Researcher: How does a small helical binder grip a surface where exposed hydrophobic side chains sit among charges and backbone groups that need polar partners? That is the problem at this site on a Fic/DOC family protein from Methanomethylovorans.

The target sequence is: MYIVTADNIKDIHDEVIANSGGSPGVLIIGTLEHISFECNRKQRAFVKAAVALHGVVTMHPFFDGNKRTGLAIAYVILRSHGYELQAEEEDIIDFLLQVACYKVDLKGVEEWFRKSTVRA

The starting 93-residue minibinder is: NKLSEETKKIVSKALKDAEDSLEIAGYAIEIAKKKGEDSSEIESIKAKLKEQREKLIENVKSENAKTGEEKIIGLIIELIKLVLELLEKIANQ

The two are predicted to dock like this:
């Protein structure tokens, strides 16, 4: 996924909710549009994926499922650029909570992806 | 008819804080159970917070004209009160 749209993020969110539960729906559509715009200004895979994950997790554009949606969209971006996320489930969960609590900034997310991915 | 963008941002922050607190409480309960410690008070507050979070979401989604911003702000205040109670109980565990 080289072009990230608000509709792409919403479609991924719909699938996340369908697969794992939670309340569906977009709370703030303008936030999705902002995240999409910022993603598309970046060409490097890790930066693009970091903007998407950090944006969705910290700005909370959906009623529910924001952490899982942020991870899912980042995974799709990384896969489309030839990278596969390899991390233990517990490490992913702890990382997402740290991002949500503002303990990991955008650069920290990018670095975590560099450490946690392999070439597919 | 629709909530203001400012109110939606306040709702968004409140829902996020509740979600994060519920996750922290889940870890605190697991740790307490592994140590054989009583987690029932944290579990009780967590359940109330989850219920209040769902109530806020339902009222924000309502197209019914009966739901106004004053009611939404009241639901947010109740939610924040439970978040603070939960985090305080976890910190004192």
């Amino acid at each position: 996924m080289y072009i990230v749209t608000a509709d792409n993020i919403k479609d991924i969110h719909d699938e996340v909710i369908a697969n794992s539960g939670g309340s569906p729906g977009v709370l703030i559509i303008g936030t999705l549009e902002h995240i999409s715009f910022e993603c598309n200004r970046k060409q490097r895979a890790f930066v693009k994926a970091a903007v998407a994950l950090h944006g969705v997790v910290t700005m909370h554009p959906f009623f529910d499922g924001n952490k899982r949606t942020g991870l899912a969209i980042a995974y799709v971006i990384l896969r489309s650029h030839g990278y596969e996320l390899q991390a233990e489930e517990e490490d992913i969960i702890d990382f997402l909570l740290q991002v949500a609590c503002y303990k990991v900034d955008l650069k920290g997310v990018e670095e975590w992806f560099r450490k946690s991915t392999v070439r597919a | 008819n629709k909530l203001s963008e400012e109110t939606k941002k306040i709702v968004s922050k409140a829902l996020k804080d509740a979600e994060d607190s519920l996750e922290i409480a889940g870890y605190a309960i697991e740790i307490a159970k592994k140590k054989g410690e009583d987690s029932s008070e944290i579990e009780s507050i967590k359940a109330k917070l989850k219920e209040q979070r769902e109530k806020l979401i339902e009222n924000v989604k309502s197209e019914n004209a009966k739901t106004g911003e004053e009611k939404i702000i009241g639901l947010i205040i109740e939610l924040i009160k439970l978040v603070l109670e939960l985090l305080e109980k976890i910190a004192n565990q």

Modeller: Every structure and change in binding here is computed, and none is confirmed by measurement. The binder's first helix runs past target Leu27, Ile28, His60 and Lys67, while its second meets target Phe63 and Asp64.

Researcher: Can a variant with Ser12→Ala and Asp20→Asn out-bind the starting design?

Modeller: Yes, it is predicted to, and it becomes the current lead. Ser12 hydrogen-bonds to the backbone of target Met59 and His60, whereas Ala12 only grazes them. Asn20 trades a salt bridge with target Lys67 for a hydrogen bond and packs against target Leu97 and Cys101. Binder Leu15 also gains contact with target His60. Better packing may outweigh the polar losses.

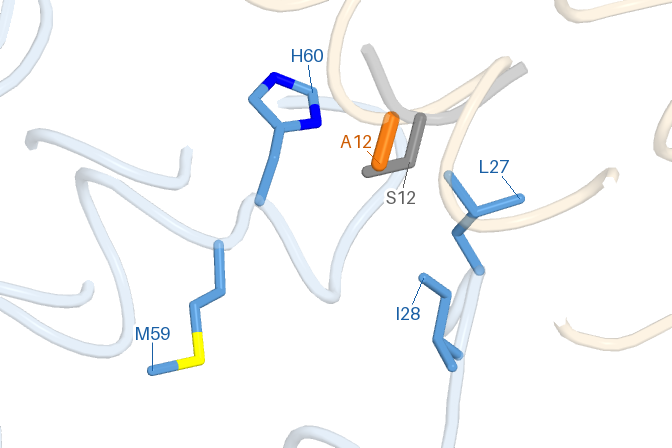
Ser12→Ala, with the old side chain gray, the new one orange, and target Leu27, Ile28, Met59 and His60 blue. Each close-up shows one of several predicted models, with close polar atoms joined by dashes; the text counts only contacts that most of the models share.

Researcher: Would Glu5→Leu, Tyr27→Phe and Lys61→Gln hurt binding?

Modeller: No, they should help, so this becomes the current lead. Binder Tyr27 only brushes target Ile93 and Leu97, but Phe27 packs against both, plausibly because a ring without a hydroxyl suits that greasy patch. Gln61 keeps lysine's hydrogen bond to the target Pro24 backbone and its contact with target Phe63. Leu5 stays peripheral. No edit can be credited separately.

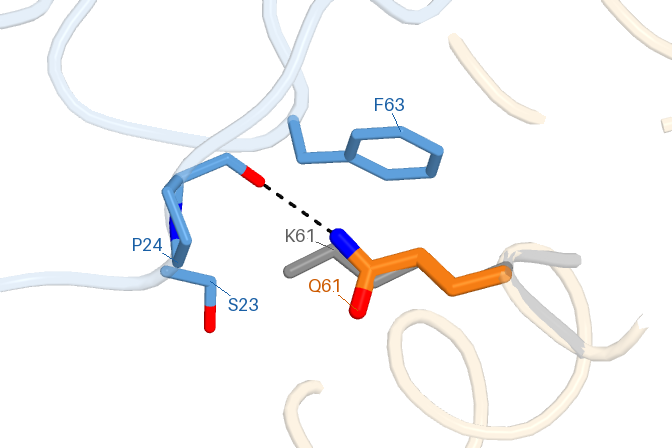
Lys61→Gln beside target Ser23, Pro24 and Phe63.

Researcher: Do Glu23→Phe and Ile57→Met impair binding?

Modeller: Yes, predicted binding is badly impaired. Binder Phe23 still lies against target Lys67 but cannot form glutamate's salt bridge, a likely cost. Met57 touches target Ser23 and Phe63 as isoleucine does, while binder Phe27 loses target Leu97.

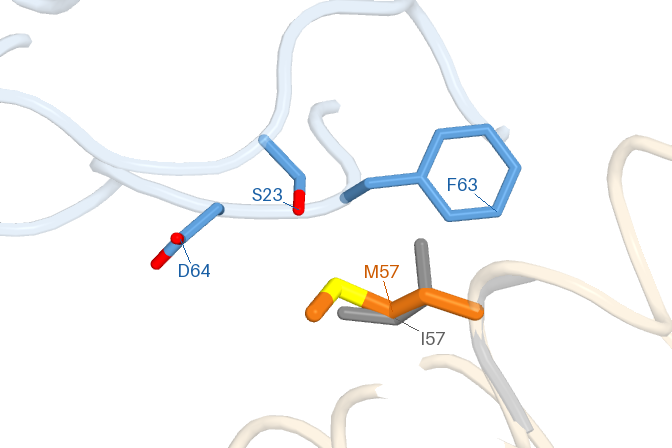
Ile57→Met beside target Ser23, Phe63 and Asp64.

Researcher: Is binding preserved, improved or reduced following Leu15→Thr, Phe27→Tyr, Val60→Tyr and Gln61→Leu?

Modeller: Greatly reduced, by prediction, with no reliable placement of the binder. In the current lead, binder Leu15, Val60 and Gln61 all pack against target Phe63. Threonine may be too short and tyrosine too bulky there, and leucine cannot make glutamine's hydrogen bond.

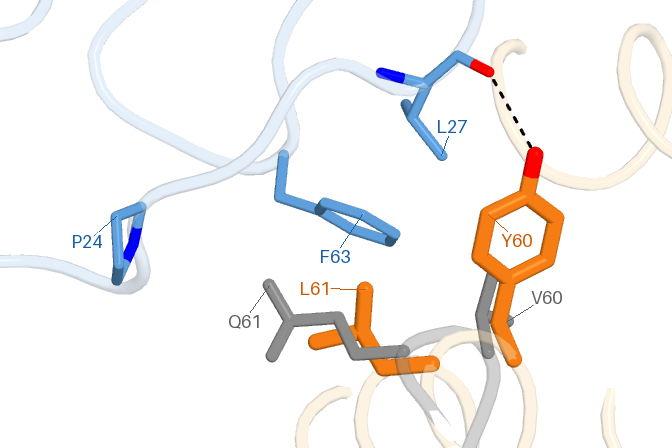
Val60→Tyr and Gln61→Leu with target Pro24, Leu27 and Phe63.

Researcher: How does binding shift, if at all, with Glu23→Asp and Arg53→Lys?

Modeller: It shifts upward in the prediction, making this the current lead. Asp23 keeps the salt bridge to target Lys67 and adds contact with target Leu97. Lys53 still pairs with target Asp64, though arginine's hydrogen bond to the target Phe63 backbone goes. Binder Glu19 exchanges target Lys67 for a hydrogen bond to target His60. The shorter side chains may seat the helices better.

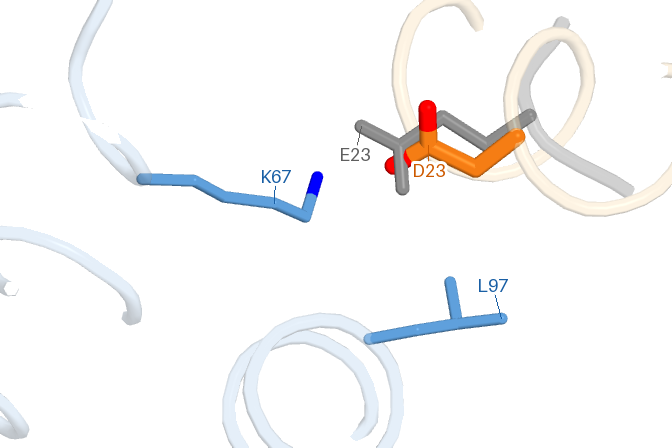
Glu23→Asp beside target Lys67 and Leu97.

Researcher: How would Lys9→Gln, Phe27→Ile and Leu84→Val change the interaction?

Modeller: The prediction is about the same, so the current lead stays. Binder Phe27 covers target Ile93, Asp94 and Leu97, while Ile27 merely skims Leu97, so the ring seems replaceable. Binder position 9 hardly reaches the target either way, and 84 makes no lasting contact.

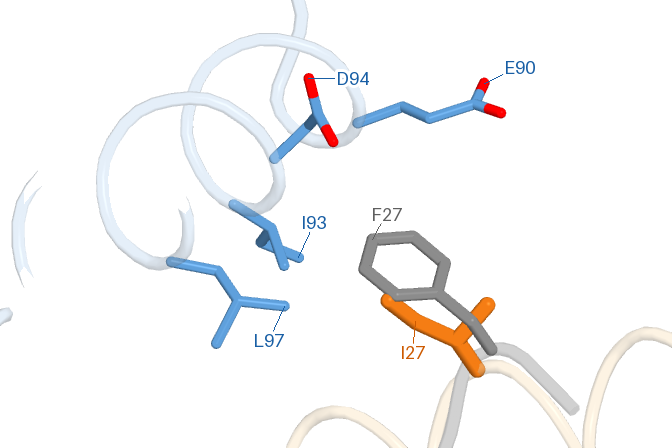
Phe27→Ile with target Glu90, Ile93, Asp94 and Leu97.

Researcher: Can a variant with Lys8→Met, Ala12→Phe, Glu19→Gln and Phe27→Glu out-bind the current lead?

Modeller: No, it is predicted to fall far short, and its docking is uncertain. Binder Glu27 would bring a negative charge to a hydrophobic patch beside target Asp94, and Phe12 could crowd target Leu27 and His60. The other edits alter residues resting on target Ile28 and His60, so blame is unresolved.

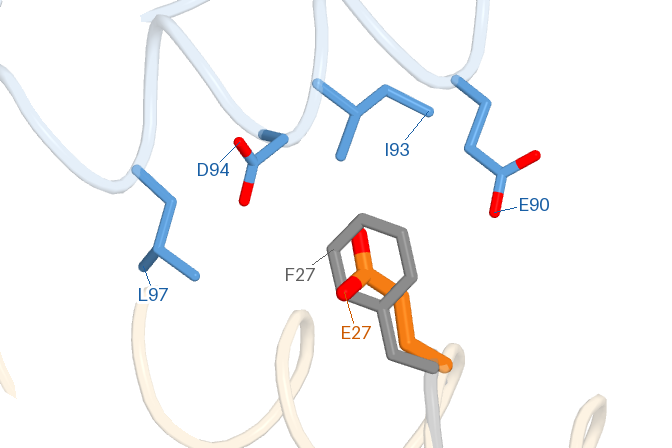
Phe27→Glu, laid onto the earlier design's pose, with target Glu90, Ile93, Asp94 and Leu97.

Researcher: Would Glu19→Asp, Asn59→Ala, Val60→Ala and Ile90→Val hurt binding?

Modeller: No, they are expected to help, and all carry into the current lead. Asp19 keeps the hydrogen bond to target His60, no longer packs against it, and remains near the like charge of target Asp64. Binder Ala60 still touches target Phe63, and binder positions 59 and 90 make no steady contact. The contacts don't explain the gain.

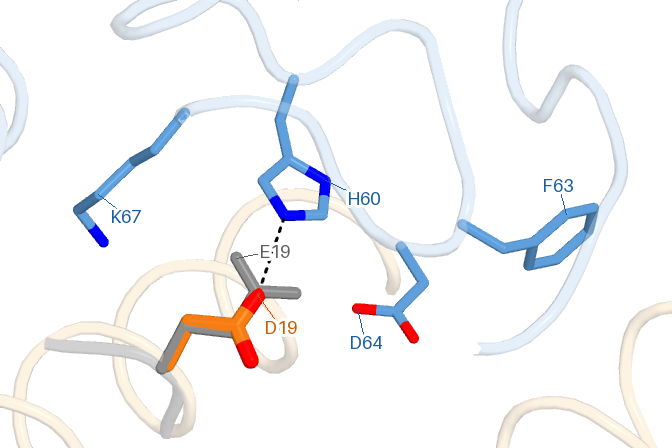
Glu19→Asp with target His60, Phe63, Asp64 and Lys67.

Researcher: Do Val11→Asn, Leu15→Pro, Lys16→Leu and Asp23→Pro impair binding?

Modeller: Yes, severely in the model, which finds no convincing complex. Prolines lack the backbone hydrogen a helix needs and probably distort the binder's main contact helix. The edits also remove Val11 from target Leu27, Lys16 from the backbone of target Thr58 and Ala100, and the acid facing target Lys67.

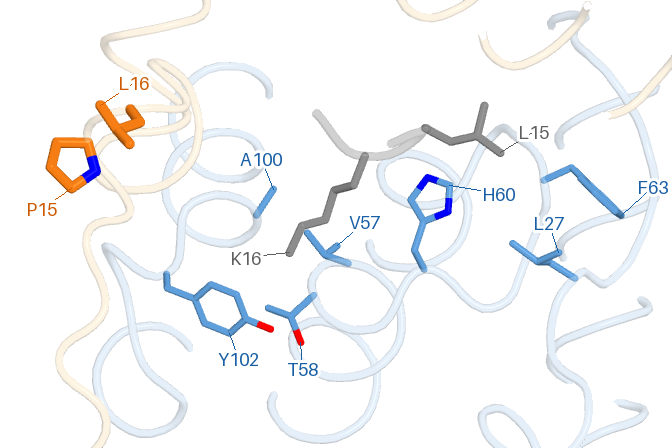
Lys16→Leu and Leu15→Pro, laid onto the earlier design's pose, with target residues including Thr58, His60, Phe63 and Ala100.

Researcher: Is binding preserved, improved or reduced following Lys8→Ala, Val11→Asn, Leu15→Ser and Lys16→Asn?

Modeller: Sharply reduced, the prediction says, with no dependable pose. The original side chains form a stripe across target Leu27, Ile28, His60 and Phe63. Smaller or more polar replacements probably strip away that packing even without a proline, and asparagine may not reach lysine's backbone partners.

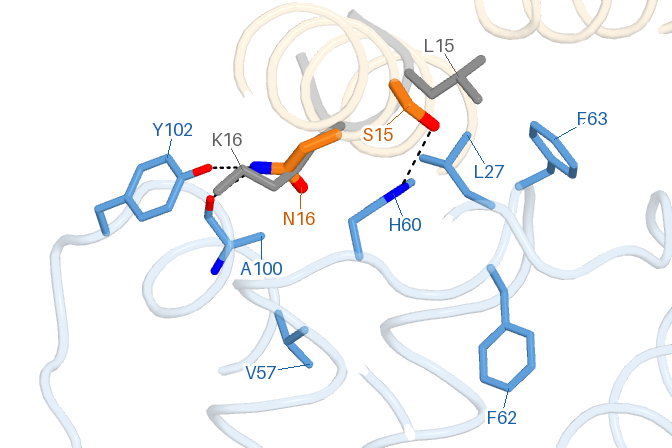
Lys16→Asn and Leu15→Ser with target residues including His60, Phe63 and Ala100.

Researcher: How does binding shift with Asp19→Glu and Ile24→Pro?

Modeller: It shifts steeply downward in the prediction. Glu19 keeps the hydrogen bond to target His60 and packs against it again. Binder Pro24 touches target Leu97 as isoleucine does, but binder Phe27 loses target Ile93 and Asp94. Since earlier leads accommodate Glu19, a proline-distorted helix is the likelier cause.

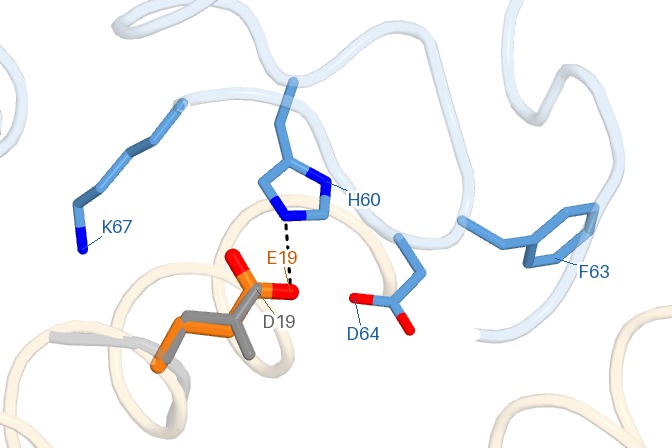
Asp19→Glu with target His60, Phe63, Asp64 and Lys67.

Researcher: How would Lys16→Tyr and Lys53→Arg change the interaction?

Modeller: They are predicted to weaken it greatly. Tyr16 packs against target Thr58, His60 and Ala100 and hydrogen-bonds to the Ala100 backbone, but lysine's bond to Thr58 is gone. Binder Asn20 and Ile24 both lose target Leu97, suggesting that the ring displaces the helix. Arg53 keeps the salt bridge to target Asp64.

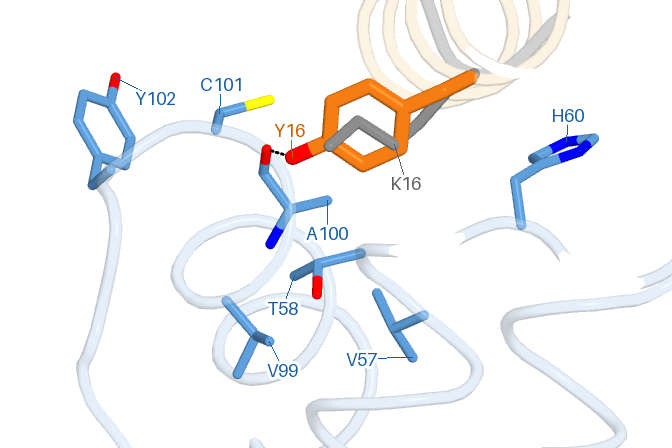
Lys16→Tyr with target residues including Thr58, His60 and Ala100.

Researcher: Can a variant with Ala12→Arg and Lys53→Glu out-bind the current lead?

Modeller: No, its computed binding is far poorer. Arg12 reaches further than alanine, packing against target Leu27, Ile28 and His60 and hydrogen-bonding to target Thr31 and the Met59 backbone. Yet binder Leu15 loses target His60, and Glu53 gives up the salt bridge to target Asp64, whose charge it now shares. The new contacts apparently cannot compensate.

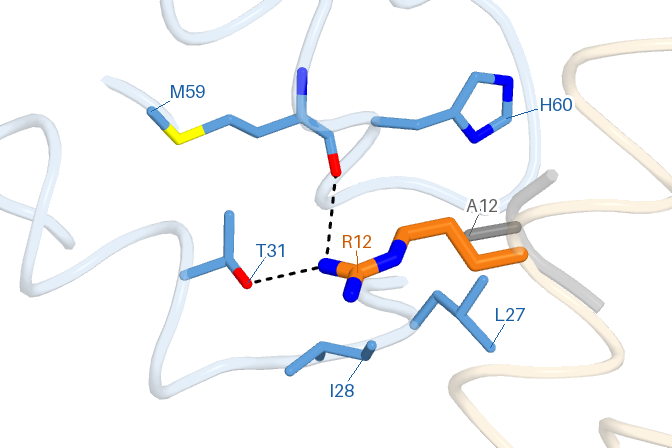
Ala12→Arg with target Leu27, Ile28, Thr31, Met59 and His60.

Researcher: Would Leu15→Ile, Asn20→Ser and Asp23→Glu hurt binding?

Modeller: Yes, they are predicted to hurt a lot. Ile15 keeps target His60 but loses target Phe63, so branching may matter even at equal size. Ser20 drops the hydrogen bond to target Lys67, and Glu23 touches target Leu97 without the salt bridge. Earlier leads make that bridge with glutamate, so the surrounding edits probably contribute.

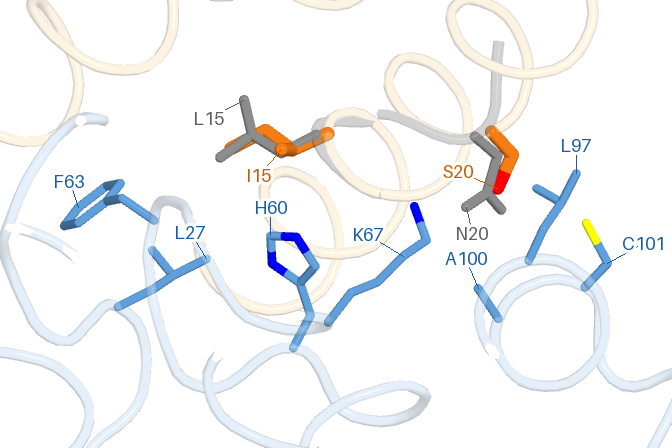
Asn20→Ser and Leu15→Ile with target residues including His60, Phe63, Lys67 and Leu97.

Researcher: Do Ala12→His, Leu15→Asp and Asp23→Arg impair binding?

Modeller: Yes, heavily by prediction, and no trustworthy arrangement emerges. Asp15 would put a charge where leucine covers target His60 and Phe63, while Arg23 would face target Lys67 with a like charge. His12 may also be too large.

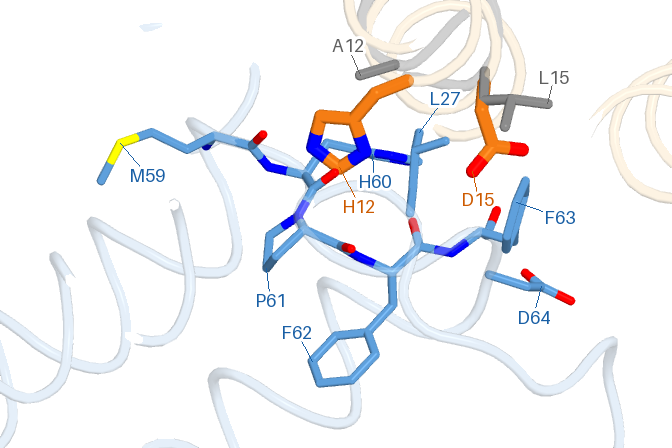
Ala12→His and Leu15→Asp, laid onto the earlier design's pose, with target residues including Met59, His60 and Phe63.

Researcher: Is binding preserved, improved or reduced following Leu15→Arg and Asp23→Tyr?

Modeller: Much reduced in the model, which cannot place the binder with confidence. Arginine probably suits the ring of target Phe63 less well than leucine does here, and tyrosine cannot form a salt bridge with target Lys67.

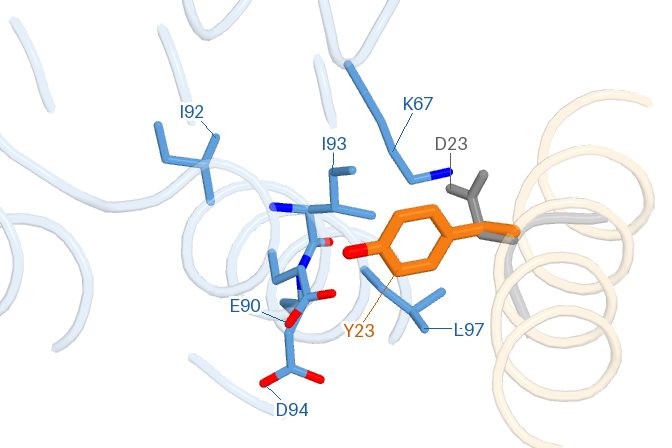
Asp23→Tyr, laid onto the earlier design's pose, with target residues including Lys67, Asp94 and Leu97.

Researcher: Which design comes out best overall?

Modeller: The lead formed by adding Glu19→Asp, Asn59→Ala, Val60→Ala and Ile90→Val. It also carries Glu5→Leu, Ser12→Ala, Asp20→Asn, Glu23→Asp, Tyr27→Phe, Arg53→Lys and Lys61→Gln. It is predicted to bind far better than the start, with a confidently modelled interface.

Its sequence is: NKLSLETKKIVAKALKDADNSLDIAGFAIEIAKKKGEDSSEIESIKAKLKEQKEKLIEAAQSENAKTGEEKIIGLIIELIKLVLELLEKVANQ

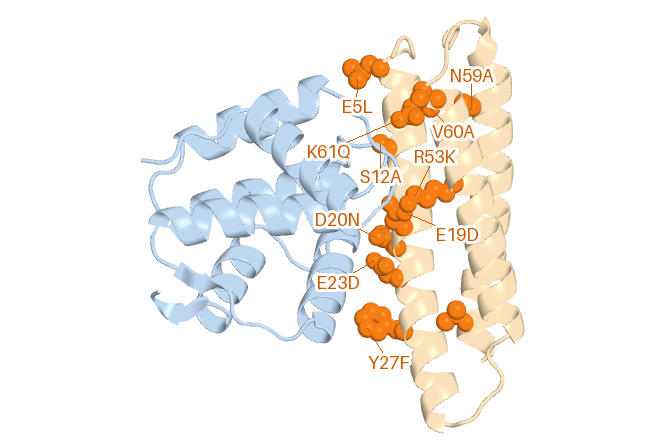
The final complex, with the target pale blue, the binder pale orange and side chains that differ from the start as orange spheres.

Researcher: What does this target want from a binder?

Modeller: Every variant combines edits, so individual preferences are inferences. The predictions favor binder Leu15 against target His60 and Phe63, with binder Ile57, Ala60 and Gln61 also gathered around Phe63. Binder Lys8 and Val11 cover target Leu27, while Ile24 and a hydrophobic residue at binder position 27 meet the patch around target Ile93 and Leu97.

For polar contacts, they favor binder Lys16 reaching the backbone of target Thr58 and Ala100, Asp19 on target His60, Asn20 and Asp23 on target Lys67, and Lys53 on target Asp64. They disfavor prolines in the binder's first helix, bulky residues at its positions 12 and 23, replacing Leu15 or Lys16, and reversing the charges that face target Lys67 and Asp64.